Researcher: A histidine at the end of a helix, just ahead of a short loop and a strand, marks this site on a tail fiber assembly protein from Enterobacterales.

The target sequence is: MNNIKNFTLVAPETAEQKQLAASHGVLFLKSDAGDDWYECQKNFRPETVKLMYDKEGIIRSITTKPNAEGHYDVSGFFPENMSVAEVESLPDGVDINGRWLFDGAKIKFREYSEAELHQQAANKRQELIKHSSLQIETLNDAADLGMMSEAEQRLLTRWKTYRVLLNRVDPKDAPDIDWPQPPQ

The starting minibinder is: MKIRVAGMLSEEGNAVIQLRLGDRVATVPFNLKVVKTVEDLAVSVIAALKSNGREKFAKEFKKLYESKREKAKEFFEAVKKAPPGKKLYLN

The predicted pose of the binder on its target:
């Protein structure tokens, strides 16, 4: 199973490569191990699925459609600043939306980092505060116009309490946050 | 069997042309300091495909380009102006 790492753009080296670059602007990639991308494509097994992954290991492309012979064609990749590997099969549900990693041997669903979880919690808190603030503004408009019922007054107090509790949420506690419940 | 052509701008500012012929695909990137016009692009795509042994792709691309020269020009200009990574198609 091949795993060819870290293709980068390189200057042409051979006379043929230099001619193609100078006359036609053709670009060349070389791996960490010195593999030329166009030449090394032959080294992949035809029956394996090919995947392209970035420096964080996140899968960015997959050969998902075999030809009539059951072969997967890697030549559709241009792995600039990426790595290319082959695998015998894919887990159910794998996609290229940034949630799947290749660790050098296996395809894994990735967990969000601590920083990502903290940011998600901060975003959620801000959305809930904005929503609660809109509810509070609407109820205060009723009060300002002399149109507030007793039930609306109680609801306003509940929304204000909710917003106070939201402001006390610390996003750094994610994923272990006990989110306050909004008024019904 | 009809060839389909897509293109995008890379993060580094190069043009990446993808060609699809049935279930086969070829991807060729180009330095835009050398490839300036759609005529340059067409010549360079054909040369790159032939150098990689993709003669059938080269023949079908040439036919498409010759039949749709004005559309190919619009396509290339759109690719150069698009955000990096946005794939556009020659219609």
């Amino acid at each position: 199973m091949n795993n060819i790492k870290n293709f980068t753009l390189v200057a042409p080296e051979t006379a043929e490569q230099k001619q193609l670059a100078a006359s036609h602007g053709v670009l060349f990639l070389k791996s960490d191990a010195g593999d030329d991308w166009y030449e090394c494509q032959k080294n992949f097994r035809p029956e394996t699925v090919k995947l392209m992954y970035d420096k964080e290991g996140i899968i960015r492309s997959i050969t998902t459609k075999p030809n009539a012979e059951g072969h997967y064609d890697v030549s559709g990749f241009f792995p600039e600043n990426m790595s290319v590997a082959e695998v015998e099969s894919l887990p159910d549900g794998v996609d290229i939306n940034g949630r799947w990693l290749f660790d050098g041997a296996k395809i894994k669903f990735r967990e969000y980092s601590e920083a990502e979880l903290h940011q998600q919690a901060a975003n959620k808190r801000q959305e809930l505060i904005k929503h609660s603030s809109l509810q509070i503004e609407t109820l205060n408009d009723a009060a300002d116009l002399g149109m507030m019922s007793e039930a609306e007054q109680r609801l306003l107090t509940r929304w204000k309490t909710y917003r106070v509790l939201l402001n006390r949420v610390d996003p750094k506690d994610a994923p272990d946050i006990d989110w306050p419940q909004p008024p019904q | 069997m009809k060839i389909r052509v897509a293109g995008m701008l890379s993060e580094e500012g190069n043009a990446v042309i993808q060609l699809r012929l049935g279930d086969r695909v070829a991807t060729v990137p180009f330095n835009l300091k050398v490839v300036k016009t759609v005529e340059d692009l067409a010549v360079s795509v054909i040369a790159a495909l032939k150098s990689n042994g993709r003669e059938k792709f080269a023949k079908e691309f040439k036919k498409l380009y010759e039949s749709k020269r004005e559309k190919a020009k619009e396509f290339f200009e759109a690719v150069k102006k698009a955000p990096p990574g946005k794939k556009l198609y020659l219609n």

How should I read the comparisons?

Modeller: Every structure and binding effect here is a computed prediction, with no measurement behind it. Each design mutates the baseline, meaning the best design so far, and is compared with it. Your histidine is target H24. At the start, the binder's first helix lies against it, while the binder's third strand runs past target S75, G76, F78, L27 and V26.

Researcher: What does V34->S do in the binder loop after that strand?

Modeller: Computed binding goes down. V34 rests against target H24 and G25, whereas the serine design has no reliably placed complex. A small polar side chain probably cannot replace valine's nonpolar packing.

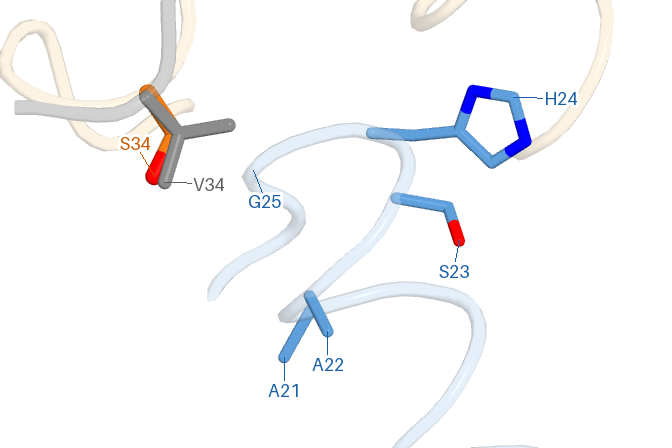
V34->S near target S23, H24 and G25, with the old side chain gray, the new one orange and target residues blue. The close-ups each come from a single predicted structure, whose polar contacts are dashed; the description keeps to bonds found in a majority of the models.

Researcher: And R54->M, in the loop after the binder's first helix?

Modeller: It is predicted to be harmful. R54 hydrogen-bonds to target S75. Methionine's side chain cannot donate that bond, a plausible cause, though the mutant's position on the target is uncertain.

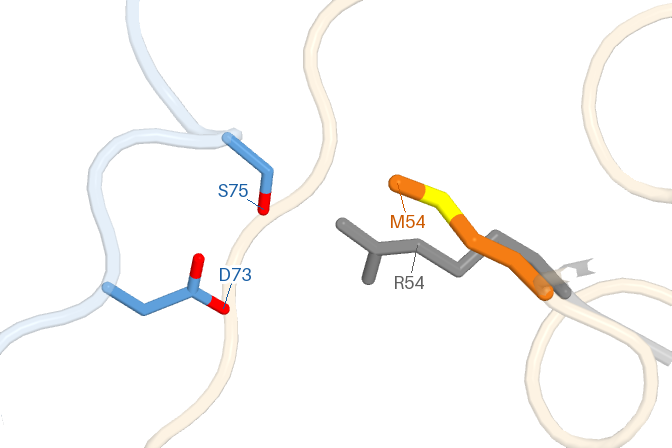
R54->M beside target D73 and S75.

Researcher: What about S44->V with A48->I, both in that helix?

Modeller: Computed binding goes down sharply. Binder S44 hydrogen-bonds to the backbone and side chain of target H24, while A48 only grazes target V26. Valine removes the hydroxyl, and both replacements branch close to the backbone, which helices tend to dislike. No dependable arrangement emerges, and neither mutation can be blamed alone.

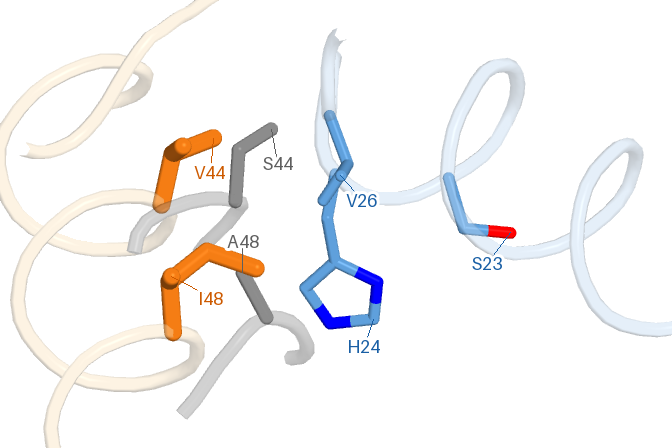
S44->V and A48->I with target S23, H24 and V26.

Researcher: How does A48->F fare by itself?

Modeller: Computed binding goes up greatly, and this becomes the baseline. Where alanine hardly reaches target V26, phenylalanine packs against both V26 and Y38. The ring likely fills hydrophobic space that a methyl group leaves open. Elsewhere, binder D23 gains a hydrogen bond to target N67, and binder V25 loses its backbone bond to target S75.

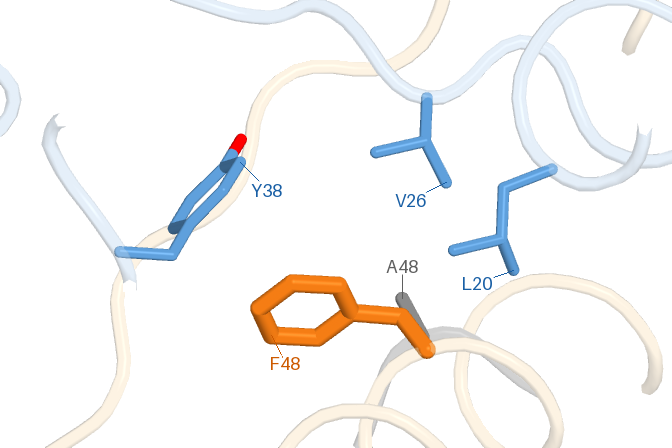
A48->F among target L20, V26 and Y38.

Researcher: With F48 in place, what does S51->A do, a helical turn along?

Modeller: The mutation is predicted to be very harmful. In this baseline, S51 hydrogen-bonds to target E16 and leans on target L20. Alanine touches both but offers the carboxylate no hydroxyl, which may explain the drop. The bond from binder D23 to target N67 also disappears.

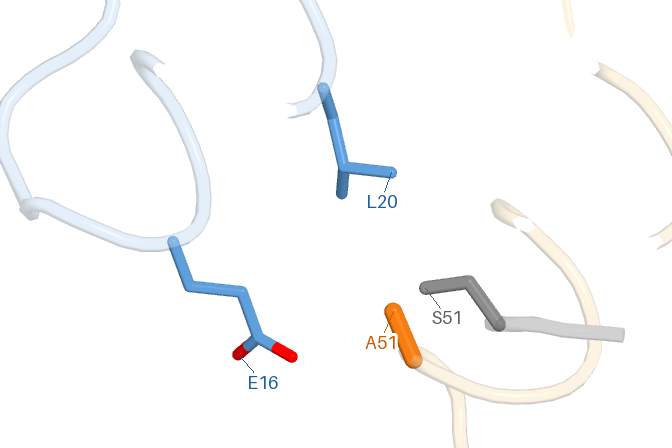
S51->A next to target E16 and L20.

Researcher: Suppose the helix takes S44->G?

Modeller: Computed binding goes down. Serine both bonds to and presses against target H24, but glycine scarcely meets it, and binder D23 loses its bond to target N67. The missing hydroxyl is a likely cause, and glycine may also loosen the helix.

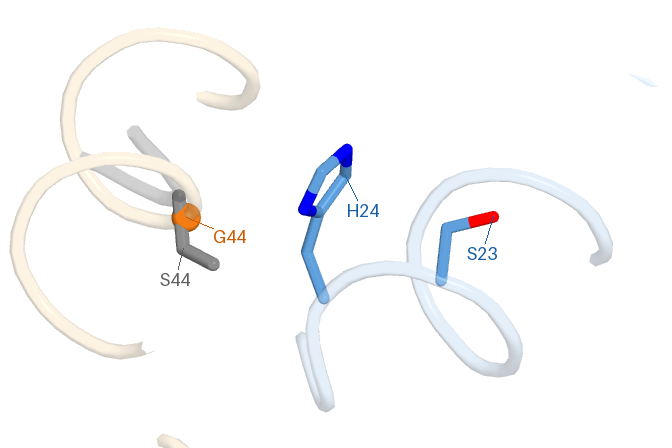
S44->G beside target S23 and H24.

Researcher: And S44->L?

Modeller: That is predicted to be severely harmful. Leucine cannot make serine's side-chain hydrogen bonds to target H24, and its bulk may crowd the histidine. This remains an inference, because the complex is too uncertain to inspect.

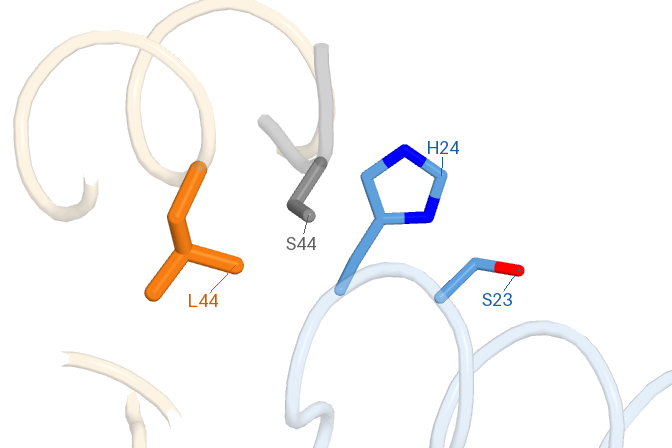
S44->L beside target S23 and H24.

Researcher: What about S44->N?

Modeller: Computed binding goes down steeply, with no trustworthy placement of the binder. Asparagine can form hydrogen bonds, so polarity alone seems insufficient beside target H24. Since glycine costs less than leucine or asparagine, the space is probably tight, and serine supplies a hydroxyl while still fitting.

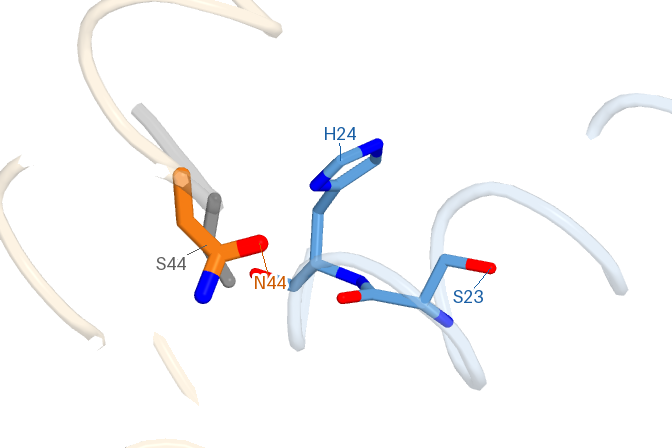
S44->N beside target S23 and H24.

Researcher: On the binder's third strand, what comes of A26->T with F30->T?

Modeller: Together they are predicted to be very harmful. Binder A26 only brushes target S75, while F30 lies against target V26. The threonine design has no clear binding geometry. Losing the aromatic ring could matter, but this pair does not separate the effects.

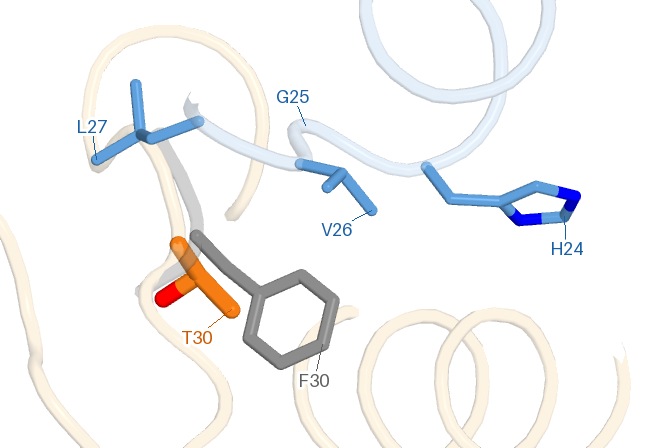
F30->T with target H24, G25, V26 and L27.

Researcher: How about N31->S, just past that strand, combined with S51->A?

Modeller: Computed binding goes down. Binder S31 keeps asparagine's backbone hydrogen bond and packing with target G25. A51 stays against target L20 but lacks the bond to E16, and binder D23 loses its bond to target N67. The penalty is milder than for S51->A alone, for reasons the contacts do not reveal.

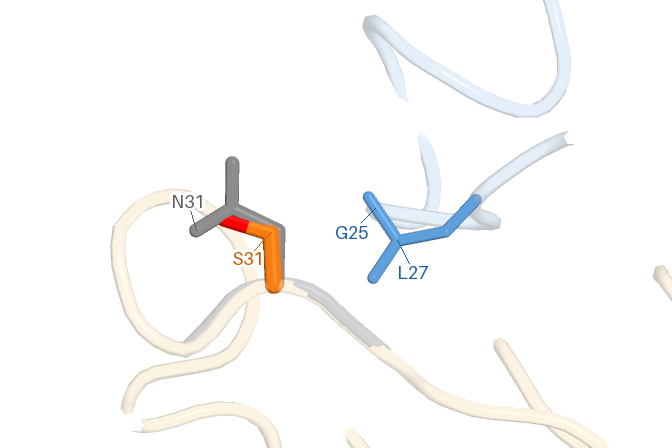
N31->S near target G25 and L27.

Researcher: What happens with F48->V in the binder's helix and R54->Y in the following loop?

Modeller: The pair is predicted to be strongly harmful. Valine is probably too short to span target V26 and Y38 as F48 does, and a rigid tyrosine may not reproduce arginine's bond to target S75. The mutant cannot be placed with confidence, and each mutation's share of the loss is unknown.

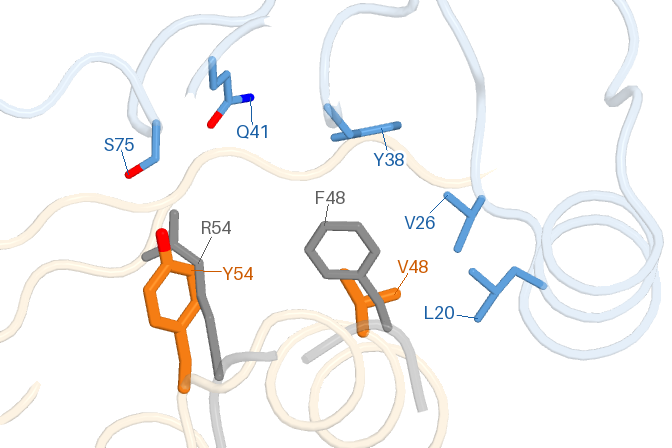
F48->V and R54->Y with target V26, Y38 and S75.

Researcher: What does T27->V do, in the middle of the binder's third strand?

Modeller: It is predicted to be harmful. Valine has nearly threonine's shape, and it preserves the backbone pairing with target S75 and the packing against G76. It drops the hydrogen bond to the G76 backbone, suggesting that threonine's hydroxyl matters. Binder V25 regains its backbone bond to target S75, while binder D23 loses its bond to target N67.

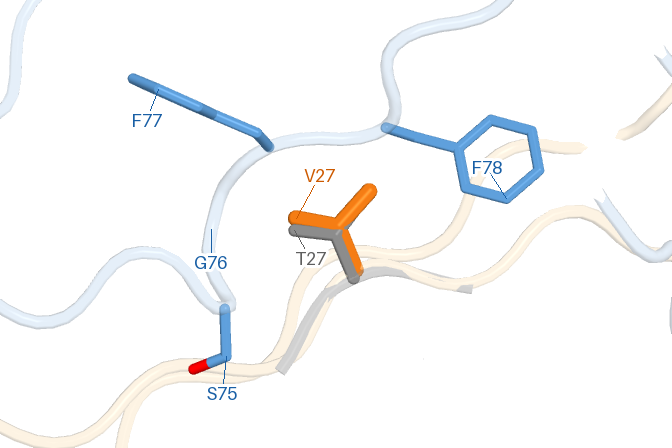
T27->V alongside target S75, G76, F77 and F78.

Researcher: And N31->R in the binder loop?

Modeller: Computed binding goes down a long way. Arginine retains the backbone bond and packing with target G25 and even reaches target L27, so the local contacts do not explain it. Farther off, binder T27 loses its backbone pairing with target S75, and binder D23 its bond to target N67. Perhaps the long side chain shifts the strand.

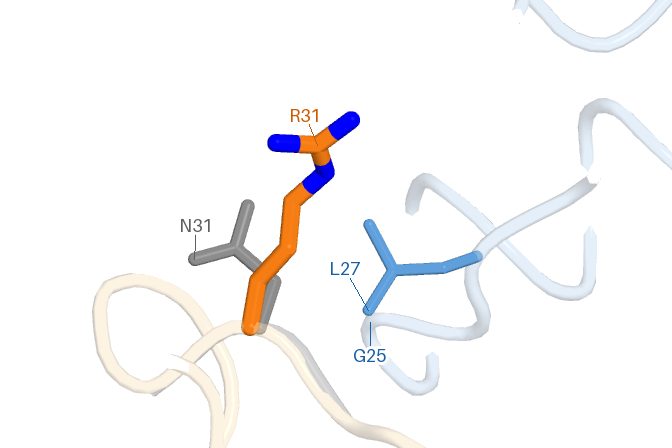
N31->R near target G25 and L27.

Researcher: One position back, how does F30->M compare?

Modeller: The change is predicted to be harmful. Phenylalanine sits against target V26, whereas methionine only skims target H24, G25 and L27. Binder T27 and P29 lose their backbone pairing with target S75 and L27, respectively, and binder D23 its bond to target N67, although binder V25 gains one to S75. A flexible hydrophobic chain may hold the strand less firmly than the ring.

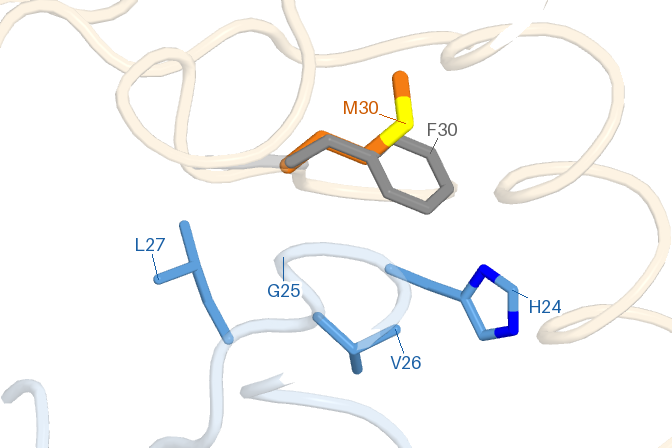
F30->M with target H24, G25, V26 and L27.

Researcher: What about V25->E on that strand, with F48->Y in the helix?

Modeller: Computed binding goes down heavily. Binder E25 keeps the backbone bond to target D73 and the packing on G76, and adds a backbone bond to S75, but no longer packs against D73. Y48 still meets target V26 and Y38. Binder T27 now touches target F78, while binder P29 loses its pairing with target L27. Repulsion between the two acids or burial of tyrosine's hydroxyl could be responsible; neither is isolated.

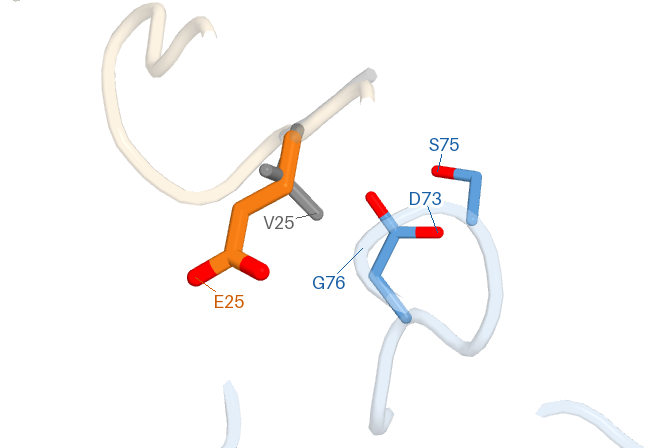
V25->E beside target D73, S75 and G76.

Researcher: And M8->W in the binder's first strand, together with V43->K in its first helix?

Modeller: They are predicted to be helpful, and both join F48 in the baseline. The contacts do not show why: neither methionine nor tryptophan consistently touches the target, and lysine, like valine, just grazes target H24. An effect on the binder's own fold or surface is possible, and neither mutation can take the credit alone.

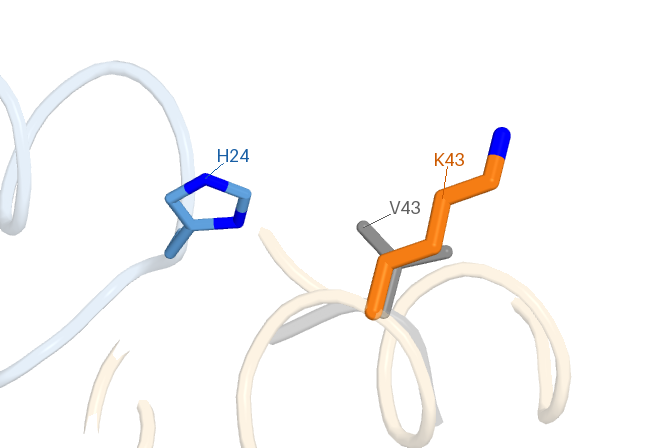
V43->K next to target H24.

Researcher: From that baseline, what does F30->H do?

Modeller: Computed binding goes down sharply. Histidine gives up phenylalanine's packing on target V26 and makes only glancing contact with target H24 and G25. Binder P29 loses its pairing with target L27, and binder S44 its bond to the H24 side chain, while binder V25 gains a backbone bond to target S75. Taken with methionine, this suggests the position needs a ring that is both large and nonpolar.

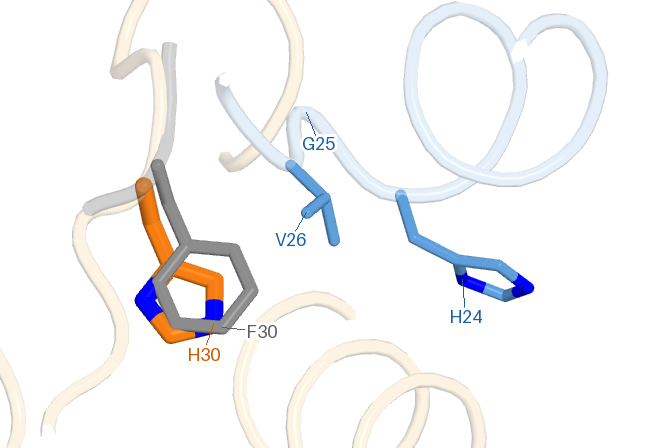
F30->H with target H24, G25 and V26.

Researcher: What about its neighbour on the strand, P29->G?

Modeller: Computed binding goes up, and the mutation enters the baseline. Glycine keeps the backbone pairing with target L27 but gives up proline's packing on L27 and F78. Meanwhile, binder V16 gains packing on target F78, binder S10 hydrogen-bonds to target E80, and binder E12 packs against E80. Removing the proline ring may let the neighbouring strands settle closer to the target.

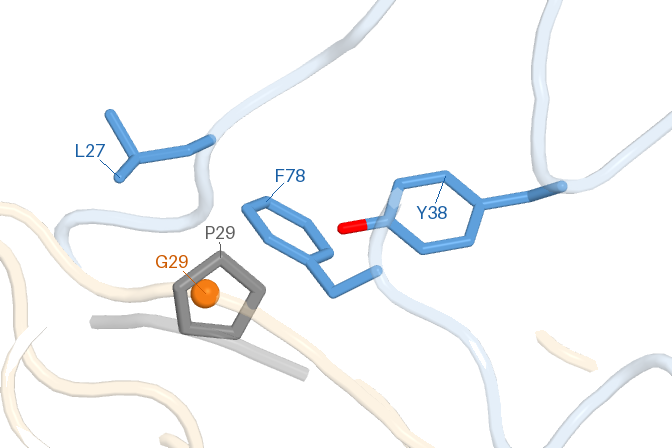
P29->G among target L27, Y38 and F78.

Researcher: Which design ranks highest overall?

Modeller: The one carrying M8->W, P29->G, V43->K and A48->F. Its computed binding is far better than the starting design's, and its interface is predicted with confidence.

Its sequence is: MKIRVAGWLSEEGNAVIQLRLGDRVATVGFNLKVVKTVEDLAKSVIAFLKSNGREKFAKEFKKLYESKREKAKEFFEAVKKAPPGKKLYLN

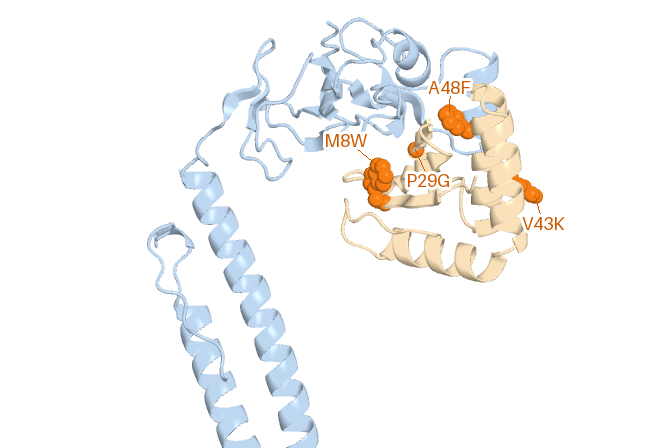
The whole final complex, with the target pale blue, the binder pale orange and side chains that differ from the start as orange spheres.

Researcher: So what does this target want from a binder?

Modeller: The predictions favor a helix and a strand that hold the region around target H24 and V26 together. On the binder's helix, they favor a small hydroxyl at S44 for target H24, phenylalanine at 48 against target V26 and Y38, and serine at 51 for target E16. In the binder's loops, V34 supplies nonpolar packing on target H24 and G25, and R54 a hydrogen bond to target S75.

Along the binder's third strand and just beyond, they favor backbone pairing with target S75, L27 and G25, supported by threonine's hydroxyl at 27, glycine at 29 and phenylalanine at 30. Binder W8 and K43 are favored as a pair, without a clear interface role.

They disfavor enlarging or removing the side chain at binder position 44, stripping the hydroxyl from 27 or 51, putting methionine or histidine at 30, and placing arginine at 31, serine at 34 or methionine at 54.